The starting design is a nanobody directed at a DUF1330 domain-containing protein from Gammaproteobacteria.

Target sequence: MAAYVIFNYLQVFDEEKILDYRRQAHPTVGKYGGRVNVGPGEMLVLEGPASCFMIIAEFADVASARAWYESPEYQAARAIREQAAEVQVSIVPVRDR

Starting nanobody: QVQLQESGGGLVQPGGSLRLSCIASGRTDSIYTMGWFRQVPGKERTFVSGINLKRDKTYYVNSVKGRFTISRDRAKNTVYLQMNSLKPEDTAVYYCAARLVRERDYYWGQGTQVTVSS

Modelled complex:
């Protein structure tokens, strides 16, 4: 069952650090079989607090997404953004239909 | 539609402390984030510290983490920046900033000068 990892950037404080984070994090996604389906761009917020943008990556399953998120490579990149932005990160399994 | 007023700047010796205050007025119930940026002449404003007012989660640039503490007083619509162990590198004009729930751009205060020198 495929899974999405959804990054909701609620607030960006330090744009330069976020660019650095993305440069470091991007190569780690493919290593775990993932790919970015939705990159940064315009987002129309219909309800709730303002948000800057979303990133959505797709993985083969939840286990692969978790393994990537918890990997030493990704965690090193994640540290760059920790104080530069407020980000909600979720893993969402794709429903079978 | 938000007004921000800073206070607390001044001249201090290296190793000293200052406490900045920022009082918000106007549409204060719509503020999502408040924080502090600083600017040295000839350079862009850079992030120092922020606080998410819904979750009380705090953020700091690495160079001030452990030395500066951001906090808030809900009743007074006020955000504070306690600046300890001040260094000459901290010399700048400090600006209070606020972002409303439905808006992406910051509202800015007028700035308060902090000077750290012996």
């Amino acid at each position: 069952m495929a899974a999405y990892v959804i990054f909701n950037y609620l607030q960006v404080f330090d744009e330069e650090k976020i660019l650095d984070y993305r440069r470091q994090a991007h190569p780690t996604v493919g290593k775990y079989g993932g790919r970015v389906n939705v990159g940064p761009g315009e987002m129309l917020v219909l309800e709730g607090p303002a948000s800057c943008f979303m990133i959505i990556a797709e993985f083969a399953d939840v286990a692969s997404a978790r393994a990537w998120y918890e990997s030493p490579e990704y965690q090193a990149a994640r540290a760059i953004r920790e104080q530069a932005a407020e980000v909600q990160v979720s893993i969402v399994p794709v429903r079978d239909r | 539609q938000v007004q921000l007023q800073e206070s607390g700047g001044g001249l201090v010796q290296p190793g000293g402390s200052l406490r900045l205050s920022c009082i918000a007025s106007g549409r204060t119930d719509s503020i999502y984030t408040m924080g502090w940026f600083r600017q040295v002449p000839g350079k862009e404003r850079t992030f120092v510290s922020g606080i998410n007012l819904k979750r009380d989660k705090t953020y700091y640039v690495n160079s001030v983490k452990g030395r500066f503490t951001i906090s808030r007083d809900r009743a007074k619509n006020t955000v504070y920046l306690q600046m300890n162990s001040l260094k000459p590198e901290d010399t700048a004009v400090y600006y209070c900033a606020a972002r409303l729930v439905r808006e992406r751009d910051y509202y800015w205060g007028q700035g308060t000068q902090v000077t750290v020198s012996s």

Residues are numbered sequentially along each chain, not by an antibody scheme. All structures and binding effects described here are predicted by computation, and none is an experimental measurement.

The binder's Thr33 (CDR1), Phe47 (framework) and Tyr59 (CDR2) gather around target Phe13. Tyr59 also leans on target Gln83 and Glu86, while the backbone of neighbouring Tyr60 hydrogen-bonds to Gln83. From CDR2, Asn52 offers Glu86 a hydrogen bond and Arg55 a salt bridge. In CDR3, Arg99 and Tyr106 engage target Gln11, and Val101 and Arg102 meet the target's Gly48–Ala50 loop. This design is the first baseline, and each step is judged against the baseline of the moment.

Step 1. Is N52R likely to be harmful to binding?

Result: Yes, likely harmful. Binder Asn52 hydrogen-bonds to Glu86 on a target strand. Arginine could in principle pair with that acid, but the variant cannot be placed on the target with confidence. The longer side chain may not fit where the compact amide does. Asn52 stays.

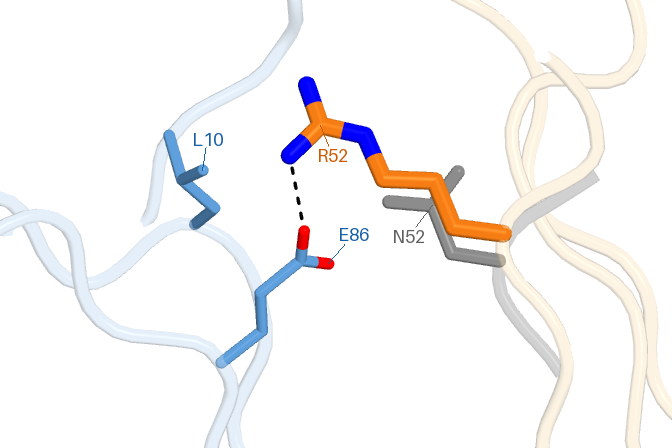
N52R near target Leu10 and Glu86, with the old side chain in gray, the new one in orange and target residues in blue. Dashes in these pictures mark polar contacts in a single prediction; the text follows the consensus of the predictions, so the two can differ.

Step 2. Is Y32R an upgrade?

Result: Yes, a large predicted upgrade. In CDR1, Tyr32 only grazes target Leu10 and Glu86, whereas Arg32 forms a salt bridge with Glu86. Binder Thr33 also gains a hydrogen bond and packing with target Gln11, and binder Phe47 reaches target Asp14, though Tyr59 stops leaning on Glu86. A little-used position now supplies a complementary charge, which probably helps seat the loop. Y32R enters the baseline.

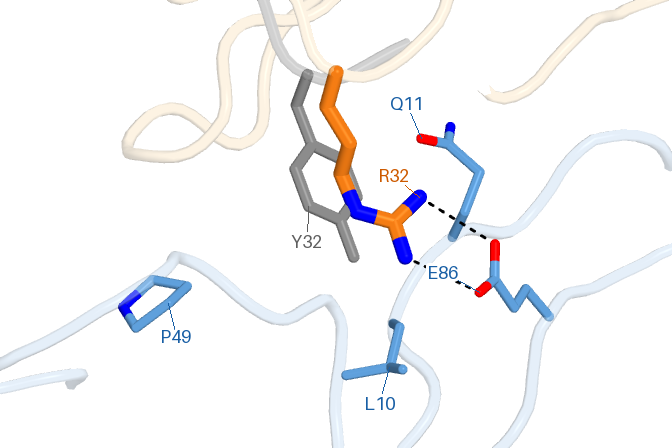
Y32R with target Leu10, Gln11, Pro49 and Glu86.

Step 3. Would Y59N likely compromise the hold of the binder on the target?

Result: Yes, likely compromising it severely. The ring of binder Tyr59 lies against target Phe13 and the helical Gln83. With asparagine, no reliable binding arrangement emerges. A small polar amide presumably cannot replace the broad surface that spans these residues. The baseline keeps Tyr59.

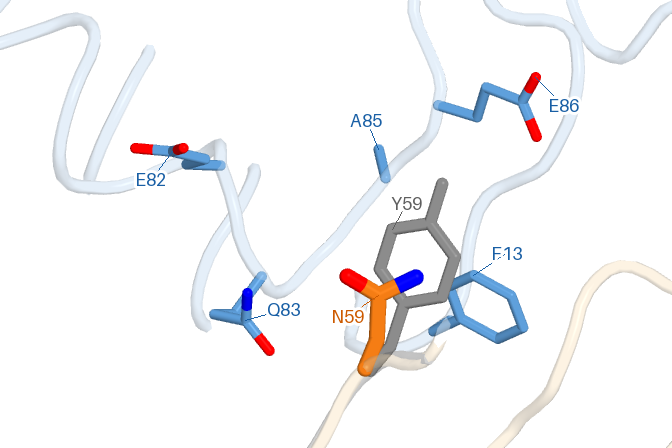
Y59N, laid onto the earlier design's pose, with target Phe13, Glu82, Gln83, Ala85 and Glu86.

Step 4. Is R102Y likely to be harmful to binding?

Result: No, likely beneficial. Binder Arg102 starts out hydrogen-bonded to the backbone of target Gly48, but in the current baseline it merely brushes Gly48 and Ala50. Tyr102 settles against Gly48 and Pro49. Glycine leaves the backbone exposed and proline presents a nonpolar ring, so this loop plausibly suits a flat aromatic face. R102Y is carried forward.

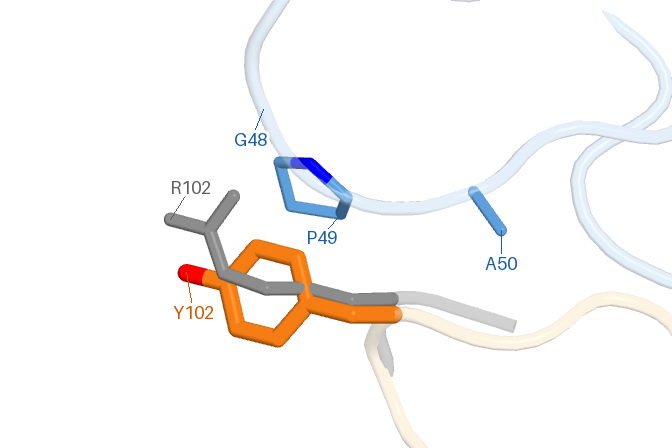
R102Y beside target Gly48, Pro49 and Ala50.

Step 5. Is Y102I an upgrade?

Result: No, a predicted downgrade. Isoleucine gives up the tyrosine's packing with target Gly48 and Pro49 and makes only glancing contact with Ala50. Taken with the arginine, this suggests that neither length nor hydrophobicity is enough, and that the ring's shape matters. Tyr102 remains.

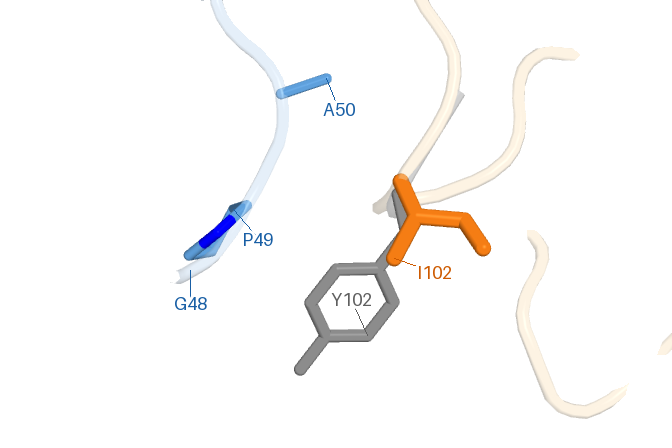
Y102I beside target Gly48, Pro49 and Ala50.

Step 6. Would N52K likely compromise the hold of the binder on the target?

Result: Yes, likely compromising it. Lys52 lies along target Glu86 and replaces the asparagine's hydrogen bond with a salt bridge, which looks attractive. Meanwhile, binder Arg99 loses its hydrogen bond to target Gln11 and binder Arg32 acquires one. Both long, positive replacements at 52 fare worse than asparagine, perhaps because they disturb a closely fitted polar network. The mutation is dropped.

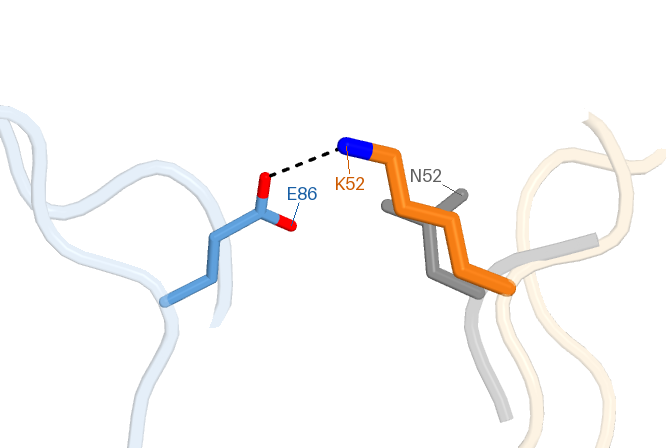
N52K next to target Glu86.

Step 7. Is Y106W likely to be harmful to binding?

Result: No, likely beneficial. In CDR3, Tyr106 hydrogen-bonds to target Gln11 and the backbone of Val12. Tryptophan gives up those bonds and rests against Gln11 and Phe13, while binder Arg99 gains a hydrogen bond to the backbone of target Ala50. The wider ring's coverage, along with that new bond, seems to outweigh the loss. Y106W joins the baseline.

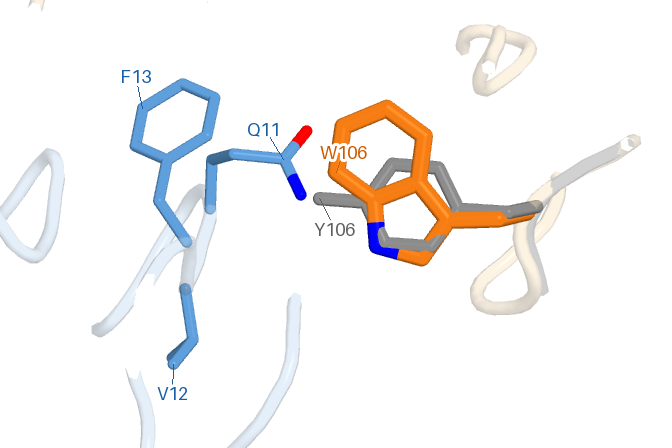
Y106W with target Gln11, Val12 and Phe13.

Step 8. Is G50Y an upgrade?

Result: No, a large predicted downgrade. Gly50, in the binder's CDR2, has only marginal contact with target Phe13. Adding a ring might seem a way to extend it, yet the modelled complex becomes too uncertain to interpret. Glycine's lack of a side chain probably leaves room that Phe13 or nearby binder residues need. Gly50 is retained.

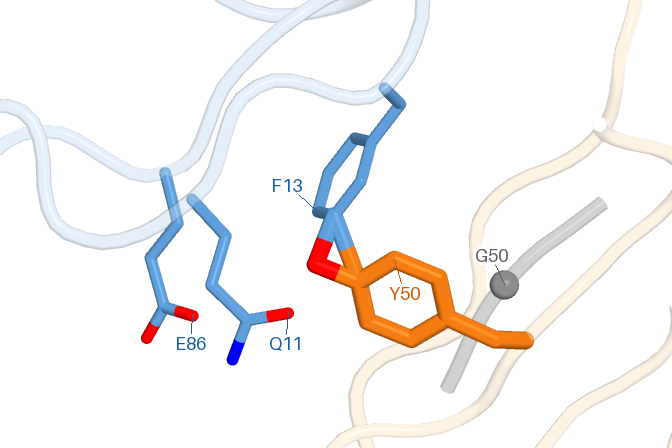
G50Y with target Gln11, Phe13 and Glu86.

Step 9. Would T33I likely compromise the hold of the binder on the target?

Result: Yes, likely compromising it. Binder Thr33 nestles against target Gln11 and Phe13 and hydrogen-bonds to Gln11. Isoleucine keeps the packing but has no hydroxyl for the bond, and binder Phe47 loses touch with target Asp14. The site appears to favor a small side chain with a polar group. Thr33 stays.

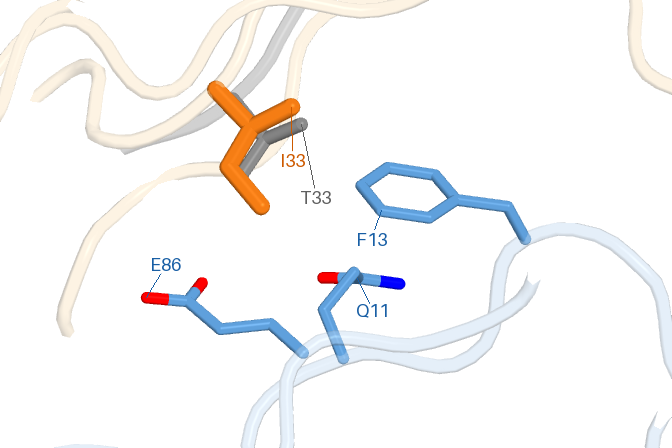
T33I with target Gln11, Phe13 and Glu86.

Step 10. Is R32K likely to be harmful to binding?

Result: Yes, likely harmful. Lysine preserves the salt bridge to target Glu86 but lacks the contact that Arg32 now makes with target Leu10. Binder Thr33 also loses its hydrogen bond and packing with target Gln11. Charge thus seems to be only part of the job, with arginine's broad, flat tip helping to position CDR1. The baseline keeps Arg32.

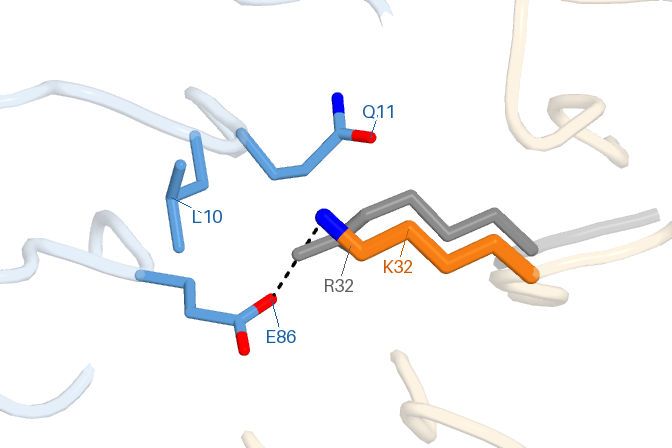
R32K with target Leu10, Gln11 and Glu86.

Step 11. Is R99L an upgrade?

Result: No, a large predicted downgrade. Binder Arg99 lies along target Gln11 and hydrogen-bonds to it and to the backbones of Leu10 and Ala50. Leucine retains only the packing. Elsewhere, the binder loses the Arg32 salt bridge to Glu86 and the Phe47 contact with Asp14, although Tyr59 leans on Glu86 again. Arg99 appears to tie a target strand and loop to the binder in a way no hydrocarbon can, and it stays.

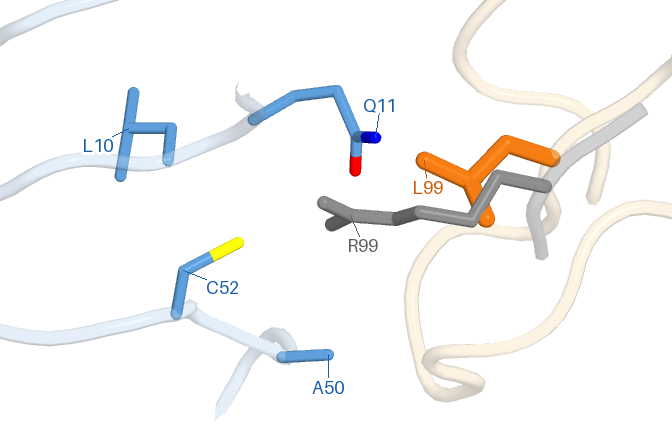
R99L with target Leu10, Gln11, Ala50 and Cys52.

Step 12. Would T33L likely compromise the hold of the binder on the target?

Result: Yes, likely compromising it severely. Like isoleucine, leucine touches target Gln11 and Phe13 without the hydrogen bond, and binder Phe47 parts from target Asp14. Binder Tyr59 gains packing with target Glu86, but Arg104 in CDR3 loses a hydrogen bond to the backbone of target Met43. Leucine also lacks threonine's branch close to the backbone, which may explain the heavier penalty. The mutation is discarded.

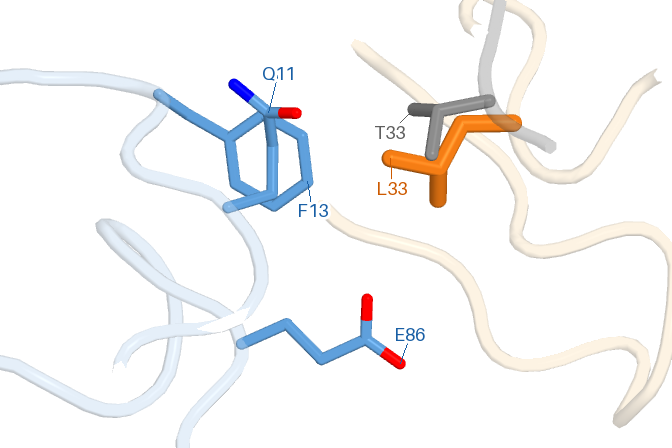
T33L with target Gln11, Phe13 and Glu86.

Step 13. Is Y59A likely to be harmful to binding?

Result: Yes, likely very harmful. In the current baseline, binder Tyr59 hydrogen-bonds to target Glu86 as well as covering Phe13 and Gln83. Alanine removes both ring and hydroxyl, and no trustworthy placement is found. As with asparagine, a small residue probably leaves this patch unsupported. Tyr59 is kept.

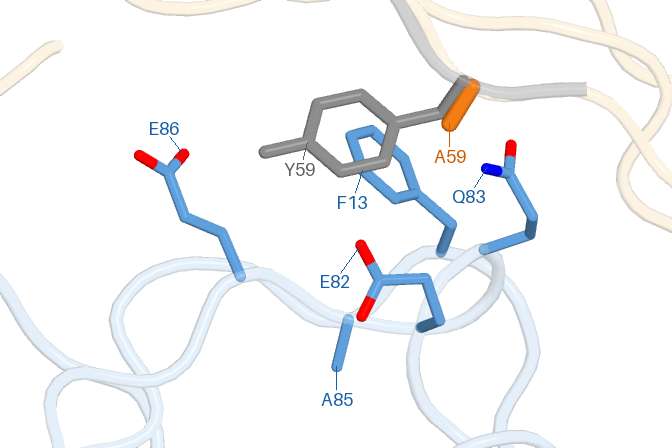
Y59A with target Phe13, Glu82, Gln83, Ala85 and Glu86.

Step 14. Is R99I an upgrade?

Result: No, a large predicted downgrade. Isoleucine still touches target Gln11 but forfeits all of the arginine's hydrogen bonds. Binder Arg32 trades its Glu86 salt bridge for a bond to the Leu10 backbone, and binder Arg104 lets go of the backbone of target Ser51. The parallel with leucine suggests that the problem is lost reach and hydrogen bonding, whichever way the chain branches. Arg99 remains.

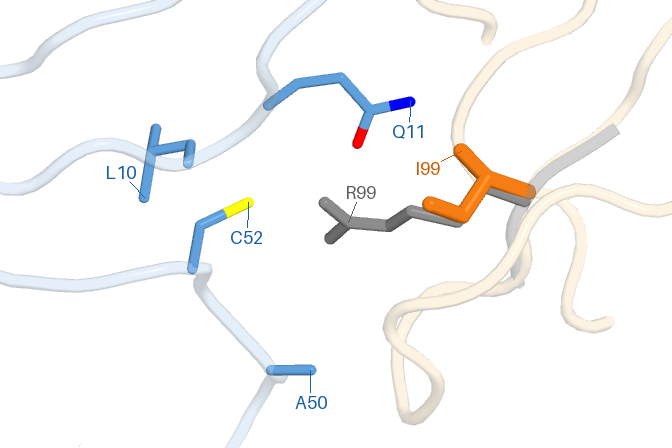
R99I with target Leu10, Gln11, Ala50 and Cys52.

Step 15. Would V101I likely compromise the hold of the binder on the target?

Result: Unlikely; the hold probably stays about the same. Either residue at this CDR3 position rests on target Pro49 and makes a backbone-to-backbone hydrogen bond with Ala50. That bond needs no particular side chain, and the extra carbon finds no new partner. With no clear gain, Val101 stays.

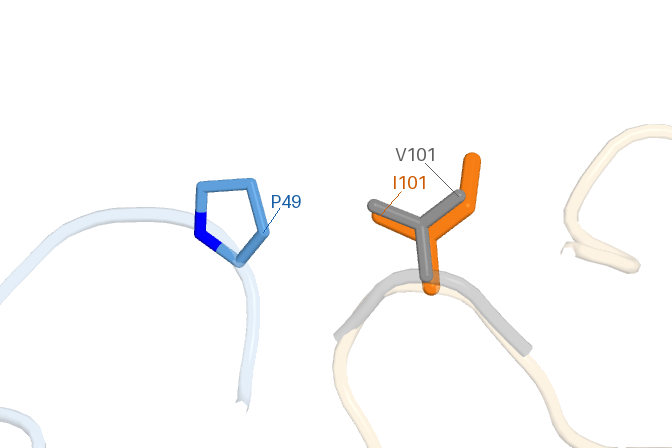
V101I beside target Pro49.

Step 16. Is Y59L likely to be harmful to binding?

Result: Yes, likely very harmful. Leucine offers nonpolar bulk in place of the tyrosine that meets target Phe13, Gln83 and Glu86, yet the binder's position again cannot be predicted with confidence. Small, polar and aliphatic replacements all do badly, pointing to a need for the ring, its hydroxyl or both. The baseline is unchanged.

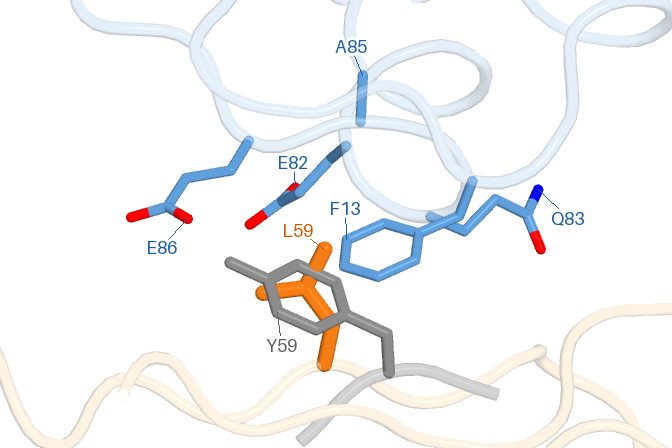
Y59L with target Phe13, Glu82, Gln83, Ala85 and Glu86.

The best design overall is Y32R+R102Y+Y106W. It is predicted to bind far better than the starting design, although its modelled interface is only moderately certain.

Final nanobody: QVQLQESGGGLVQPGGSLRLSCIASGRTDSIRTMGWFRQVPGKERTFVSGINLKRDKTYYVNSVKGRFTISRDRAKNTVYLQMNSLKPEDTAVYYCAARLVYERDWYWGQGTQVTVSS

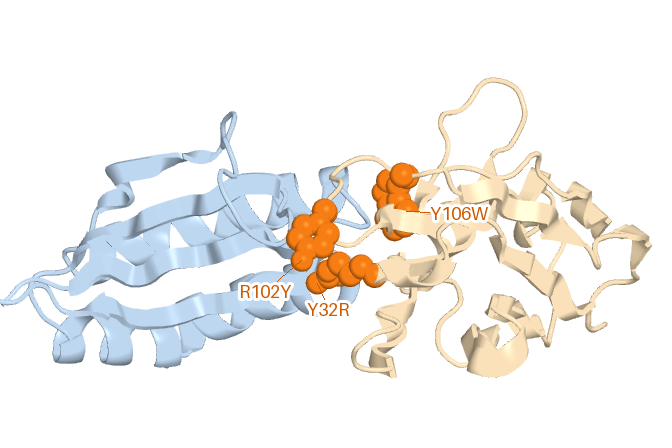
The whole final complex, with the target in pale blue, the binder in pale orange and the side chains that differ from the start as orange spheres.

The predictions favor a binder that combines well-placed polar groups with aromatic surfaces. On the polar side, target Glu86 is best met by arginine at binder position 32 and compact asparagine at 52. Target Gln11 suits a small hydroxyl-bearing threonine at 33 and an arginine at 99, which also reaches the Leu10 and Ala50 backbones.

Around target Phe13, the favored binder residues are tyrosine at 59 and tryptophan at 106, alongside the untested Phe47, with glycine at 50 apparently leaving room. The target's Gly48–Ala50 loop suits a flat ring at 102 and either valine or isoleucine at 101. Binder Tyr60 and Arg104, also untested, add hydrogen bonds involving backbone atoms.

The predictions disfavor aliphatic replacements at 33, 99 and 102, non-aromatic residues at 59, a bulky ring at 50, long positive side chains at 52, and lysine in place of arginine at 32. Even near Glu86, a salt bridge appears to help most when the surrounding hydrogen bonds and packing hold with it.